Side-chain substitutions in a minibinder against an HTH cro/C1-type domain-containing protein from Moellerella wisconsensis

Target sequence: MIKNENTLYRHISCLIRNARKEKKISGADMAKKLGISQQQYSRYERGVNNLKLWNLLRIIKILNIEIKEIIDHIDNDELDK

Starting design, 94 residues: DDDEEYESAALKKIKEFLEKFKDVFNRVSSKKSVSSSDLKLLRKYLAVLEFFFRMLVREYKNNPDNEELKEVVEEAEEYIKAAKKFLDKHEKKQ

Modelled complex:
Amino acid sequence: MIKNENTLYRHISCLIRNARKEKKISGADMAKKLGISQQQYSRYERGVNNLKLWNLLRIIKILNIEIKEIIDHIDNDELDK
Amino acid sequence: DDDEEYESAALKKIKEFLEKFKDVFNRVSSKKSVSSSDLKLLRKYLAVLEFFFRMLVREYKNNPDNEELKEVVEEAEEYIKAAKKFLDKHEKKQ
């Protein structure tokens, strides 16, 4: 359970970073859109587990990510039984 | 908090995922012969739904008057319970 949660944070952070780069949006611009510091935004992209739901969902919406895309990054070895 | 409009728009992404979860669960649970592939796919969807569910519950506790959030929490919980029961029943390696 805890192991899977940390793994999911990493996959989500990677998905977010890649989507941001594809759209040519800087980390500073994302931070401005979210009303947080650039340092705090950088922490979200590095997979830190303190991301609140509303900020995560705002990022997902701004970048037009589908939550289903997270599924594509999960290996069977990463799941709890 | 004044984020009610943003919260509703943000919840749409979760609602869309929940619909995908329901489609997968209903399709897998209606089969007469459920494959290992099917179970693994459902487990991946369940892991993601549970991840968001824990965050949703925390936010609902902070905003108990948000009816839209309450509805999402309750529906997600229902499907999580059903999927866990289904997976427990069909777990062949354990």

The site is a largely helical surface of the target, with a hydrophobic center that includes Leu53, Trp54, Leu56, Leu57, Ile67, Ile70 and Ile71 and charged residues such as Glu5, Arg58 and Lys61 around it. The binder meets it mainly through helices 1 and 2. All structures and outcomes here are computer predictions, with nothing measured at the bench.

The first step combines A9G, A10F and F52W and scores far below the starting design. Originally, binder Ala9 touches target Lys61, Ala10 fits against Trp54 and Leu57, and Phe52 sits among Leu53, Leu56, Ile67 and Ile70. The variant cannot be placed reliably on the target. Two larger rings may crowd the interface, although the three substitutions cannot be judged separately.

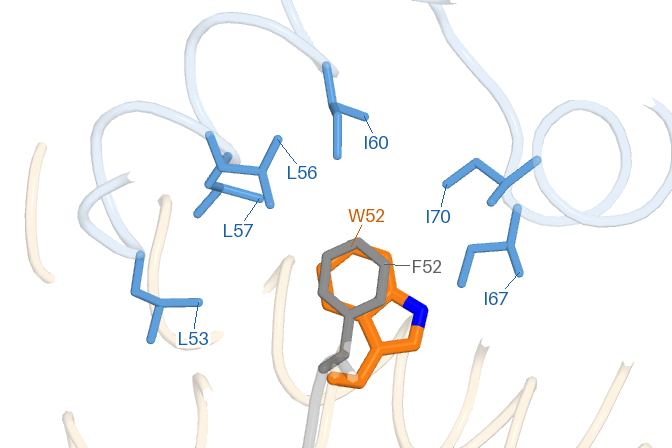
F52W beside target Leu53, Leu56, Ile67 and Ile70, with the old side chain gray, the new one orange and target residues blue. Dashes in these pictures mark polar contacts in a single prediction; some don't hold up in repeat predictions, and the text doesn't count them.

A9Y with A10G also underperforms the starting design in silico. In helix 1, Tyr9 keeps the contact with target Lys61, but Gly10 loses Trp54 and only grazes Leu57. Binder Lys13 trades its contacts with Ile60 and the Ile65 backbone for a salt bridge to Glu66, suggesting that the pair shifts how the helix sits.

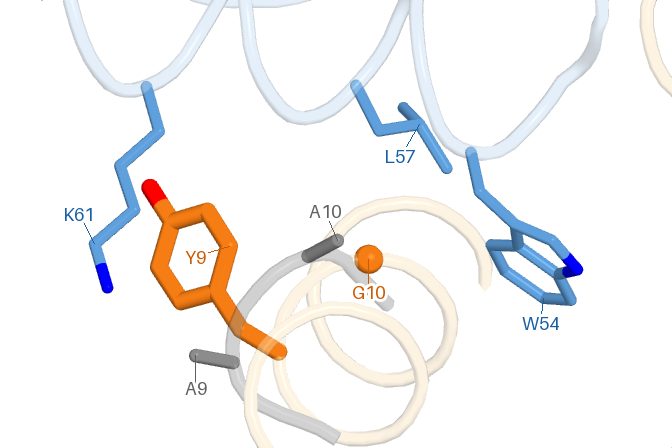
A9Y and A10G with target Trp54, Leu57 and Lys61.

R43K with N62K is predicted to boost binding, and this variant becomes the working design. In helix 2, Lys43 retains the arginine's contact with target Leu79 and its hydrogen bond to the Asp80 backbone, but gives up Lys81. Binder Leu46 gains a contact with Met1, while position 62 has no lasting partner before or after. These small changes do not clearly explain the gain.

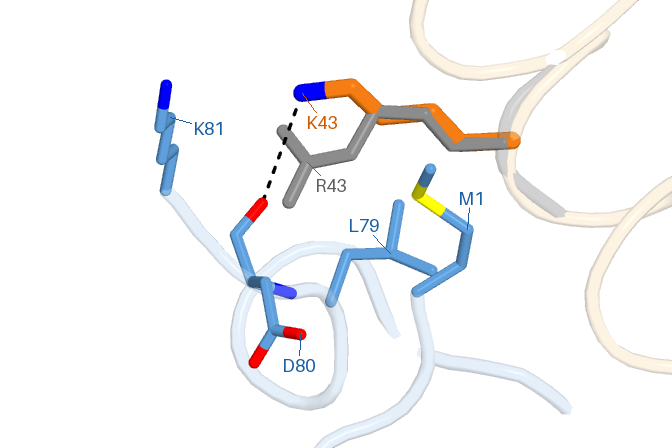
R43K near target Leu79, Asp80 and Lys81.

Y6R and L56I together are expected to hurt. In the working design, binder Tyr6 lies against target Trp54 and Arg58 and hydrogen-bonds to the latter, whereas Arg6 brings a positive charge close to that arginine. Binder Ile56 hardly reaches Leu53, which the leucine contacts well. Charge repulsion and looser packing are both plausible causes.

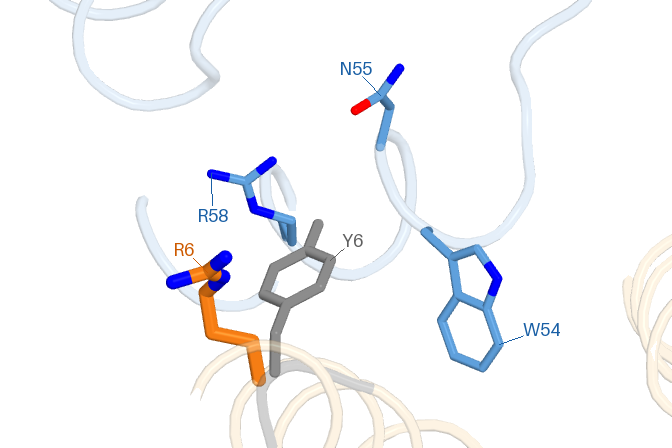
Y6R with target Trp54, Asn55 and Arg58.

The combination of Y45G, F52D and L56E is predicted to destabilize the complex severely. All three original residues cover hydrophobic target surface from helix 2: Tyr45 at Ile71, Phe52 at Leu56, Ile67 and Ile70, and binder Leu56 at Leu53. No dependable bound arrangement emerges, probably because packing is removed and carboxylates are costly to bury against nonpolar side chains.

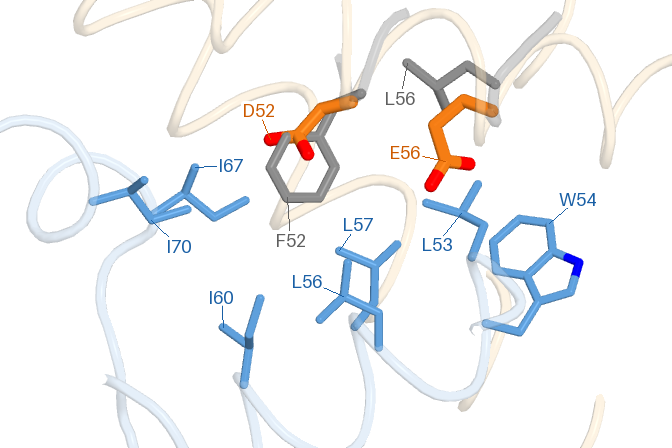
F52D and L56E, overlaid on the working design's pose, with target Leu53, Leu56, Ile67 and Ile70.

With F51D and E91D, the binder scores far below the working design. Its Phe51 normally rests against target Glu5, Leu8, Tyr9 and Ile12, while Glu91 in helix 3 only brushes Lys81. The variant's placement is uncertain. Asp51 is the likelier cause, since it replaces a broad ring with a short acid near Glu5, but it is not tested alone.

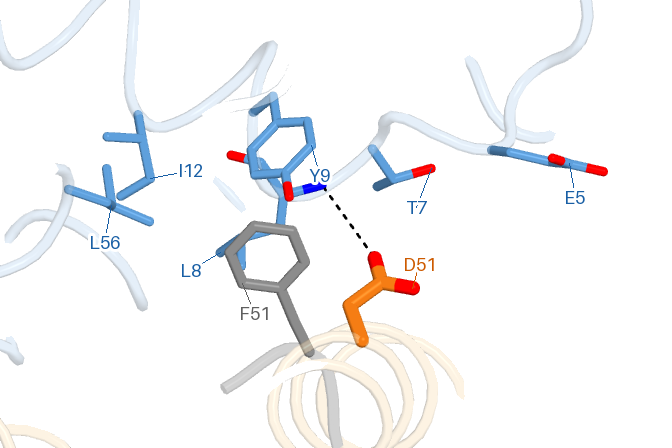
F51D among target Glu5, Leu8, Tyr9 and Ile12.

The next step, E7W with Y45I and E91Y, underperforms heavily in silico. Binder Trp7 keeps target Trp54 and adds Leu53, Ile45 still meets Ile71, and Tyr91 loses a marginal contact with Lys81. Elsewhere, helix 2 gains contacts, but binder Lys13 loses its hydrogen bond to Ile65, and Phe17 and Lys20 leave Lys68. Helix 1 may be displaced, though the contacts hardly account for so large a drop.

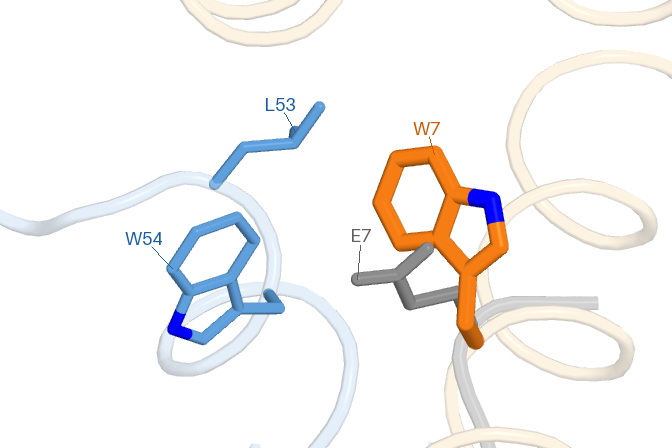
E7W beside target Leu53 and Trp54.

Y6H, A10N and L46F are jointly predicted to diminish binding. Binder His6 no longer engages target Trp54 or Arg58, Asn10 holds Leu57 but not Trp54, and Phe46 lacks the leucine's contact with Met1. Each position gives something up, and poorer coverage of the Trp54 ring may be part of the cost.

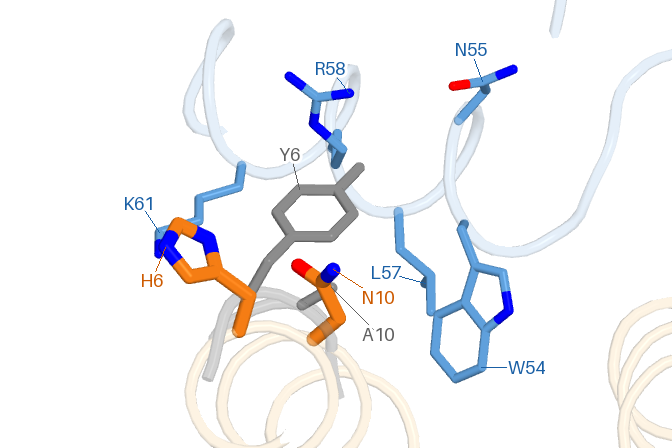
Y6H and A10N with target Trp54, Leu57, Arg58 and Lys61.

Introducing K40F and K44Y is expected to hurt greatly. Binder Lys40 lies along target Asn76 and Leu79. Lys44 touches Ile71, Ile74 and Leu79 while hydrogen-bonding to Asn76 and the Ile74 backbone. The variant finds no convincing position on the target. Lysine offers a flexible nonpolar stem with a hydrogen-bonding tip, a combination that rigid rings probably cannot reproduce here.

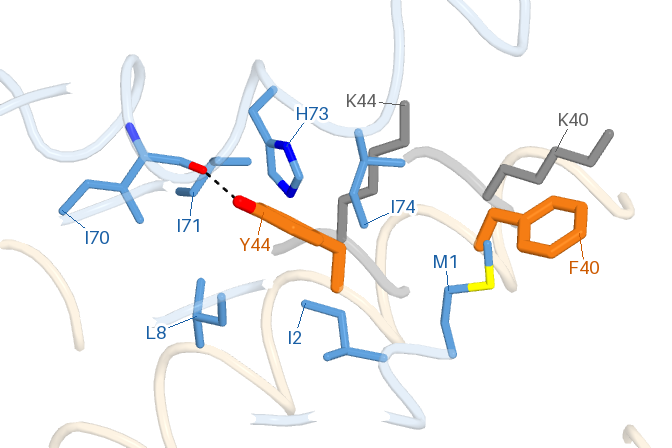
K40F and K44Y near target Ile70, Ile71, His73 and Ile74.

A variant carrying A9S, I14V and A47L scores below the working design. Binder Ser9 turns a glancing contact with target Lys61 into a hydrogen bond, Val14 still meets Leu57, and Leu47 reaches Ile74 in place of Ile2. However, binder Phe17 and Lys20 lose Lys68, and Leu46 loses Met1. The new interactions apparently do not compensate.

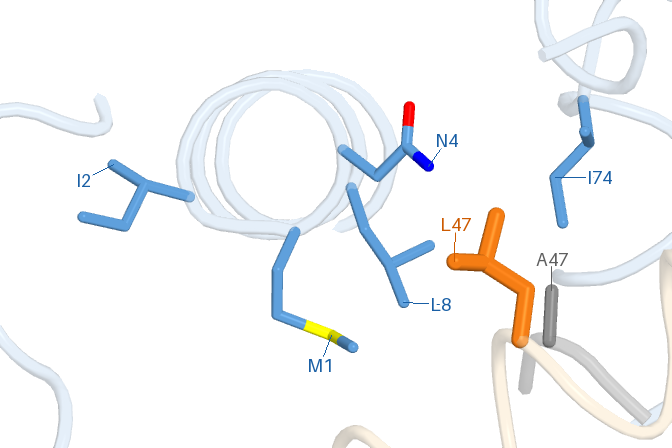
A47L with target Met1, Ile2, Leu8 and Ile74.

F17N, V48I and L87F together are predicted to destabilize the complex. Binder Phe17 spans target Ile67, Lys68 and Ile71, but the small, polar Asn17 reaches only Ile67. Binder Ile48 adds Ile67 and Ile74 to the valine's contacts with Ile70 and Ile71, while Phe87 in helix 3 loses Met1. Losing the ring at position 17 may outweigh the extra packing from helix 2.

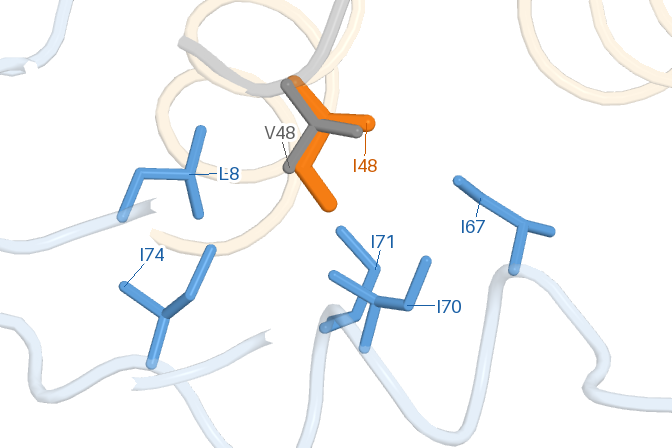
V48I among target Ile67, Ile70, Ile71 and Ile74.

Y6F, D38E and E91A score about level with the working design and are not carried forward. Binder Phe6 stays against target Trp54 and Arg58 without the tyrosine's hydrogen bond, suggesting that the ring matters more than its hydroxyl. Position 38 has no persistent target contact in either form, and Ala91 gives up only a faint touch on Lys81.

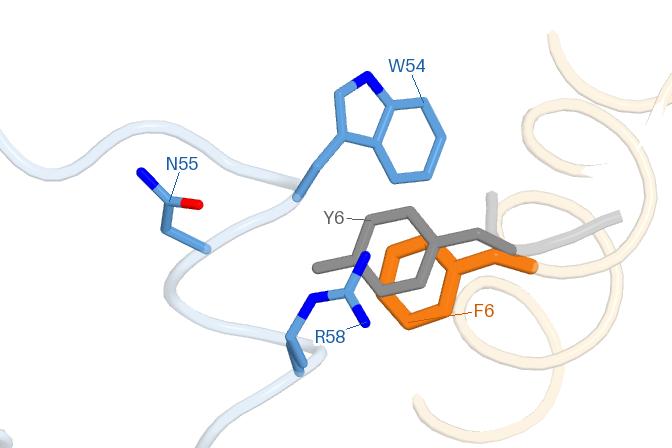
Y6F with target Trp54, Asn55 and Arg58.

Pairing E7K with F17M is predicted to diminish binding. Binder Lys7 rests on target Trp54 as the glutamate does, but Met17 keeps only Ile67 of the phenylalanine's partners, losing Lys68 and Ile71. Binder Lys20, Tyr45 and Val48 pick up Ile67, while Phe52 loses both Ile67 and Ile70. A flexible methionine may organize this hydrophobic cluster less well than a ring.

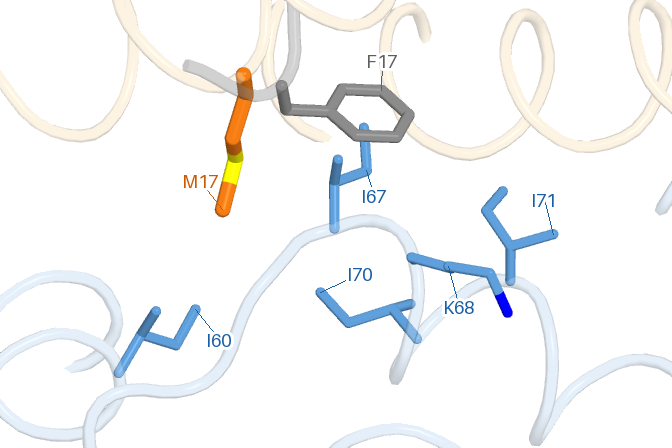
F17M beside target Ile67, Lys68, Ile70 and Ile71.

V48T, M55F and E59L underperform by a wide margin in silico. In the working design, Val48 contacts target Ile70 and Ile71, Met55 fits against Lys52, Leu53 and Leu56, and Glu59 lies on Leu53 and Trp54, hydrogen-bonding to the latter. The variant yields no trustworthy complex. Added polarity at 48, a rigid ring at 55 and the missing hydrogen bond at 59 could each contribute.

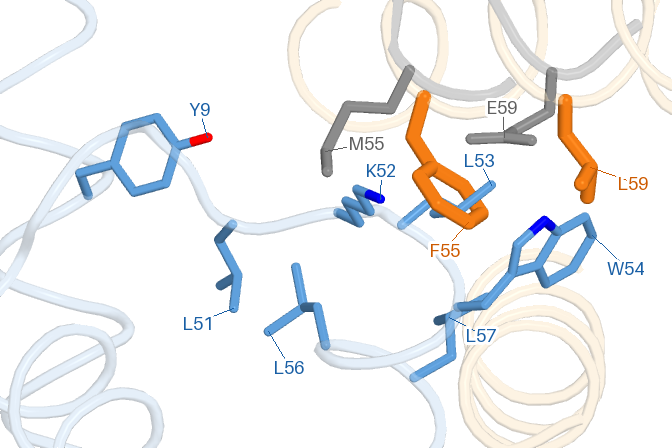
M55F and E59L, overlaid on the working design's pose, with target Lys52, Leu53, Trp54 and Leu56.

E7K, A10G and R58E together are expected to help, and all three enter the working design. Binder Lys7 maintains the contact with target Trp54, Gly10 leaves Trp54 and just skims Leu57, and position 58 has no steady partner either way. Binder Tyr6 gains Lys61 and Glu91 settles against Lys81, while Met55 loses Lys52. Both E7K and A10G appear earlier in lower-scoring variants, so the accompanying substitutions matter. A small shift of helix 1 or altered charge balance could underlie the gain, but the contacts leave this open.

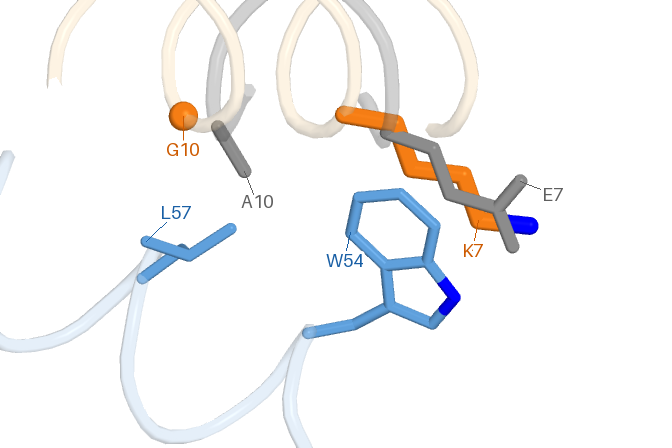
E7K and A10G with target Trp54 and Leu57.

K44Y with Y45L scores far below this new working design. Tyr44 replaces the binder lysine that hydrogen-bonds to target Asn76 and the Ile74 backbone, and Leu45 replaces a ring resting on Ile71. The binder again has no well-defined placement. K44Y is shared by two variants with this result, which points to a need for the lysine without isolating it.

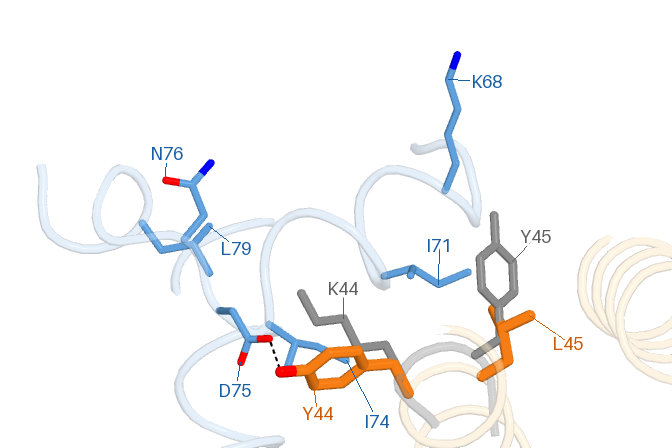
K44Y and Y45L near target Ile71, Ile74, Asn76 and Leu79.

Y6R with V48L is predicted to destabilize the complex. Binder Tyr6 now lies against target Arg58 and Lys61, whereas Arg6 keeps only Arg58 and again brings like charges together. Leu48 has the same partners as the valine, Ile70 and Ile71. Despite new helix 2 contacts, binder Ala9 loses Lys61 and Lys13 loses Ile60 and Ile65, consistent with repulsion loosening helix 1.

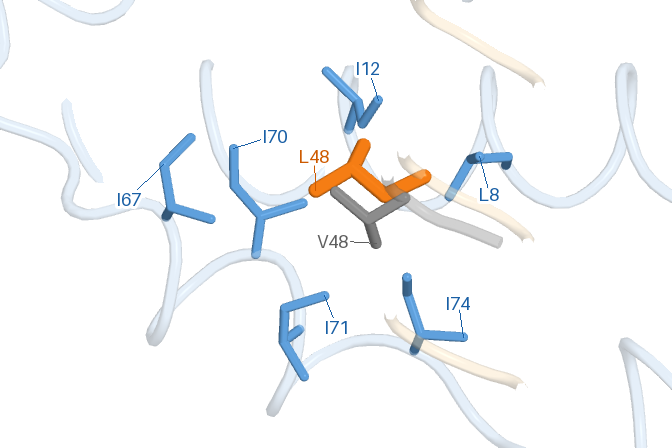
V48L among target Ile67, Ile70, Ile71 and Ile74.

The best design overall carries E7K, A10G, R43K, R58E and N62K. It scores above the starting design, and its interface is predicted with confidence.

Final sequence: DDDEEYKSAGLKKIKEFLEKFKDVFNRVSSKKSVSSSDLKLLKKYLAVLEFFFRMLVEEYKKNPDNEELKEVVEEAEEYIKAAKKFLDKHEKKQ

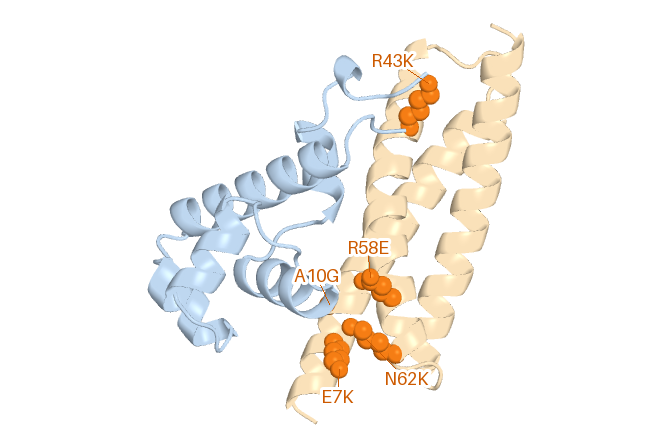
The final complex, with the target pale blue, the binder pale orange and side chains that differ from the start shown as orange spheres.

The predictions favor a binder with a hydrophobic center: Phe17, Tyr45, Val48 and Phe52 over target Ile67, Ile70 and Ile71, Phe51 against Leu8, Tyr9 and Ile12, and binder Met55 and Leu56 against Leu53. Around it they favor long polar side chains that both pack and hydrogen-bond, namely Lys13 to the target's Ile65 backbone, Lys43 to the Asp80 and Lys81 backbone, Lys44 to Ile74 and Asn76, and Glu59 to Trp54. Binder Asp3 and Arg54 add salt bridges to target Arg58 and Glu5. Helix 1 fares best with tyrosine or phenylalanine at position 6, lysine or glutamate at 7, and a small residue at 10.

Because every step changes several residues, single-position preferences remain inferences. With that caution, the predictions argue against acids at binder positions 51, 52 and 56, arginine at 6, bulky rings at 7, 10 and 44, and removal of the aromatic ring at 17.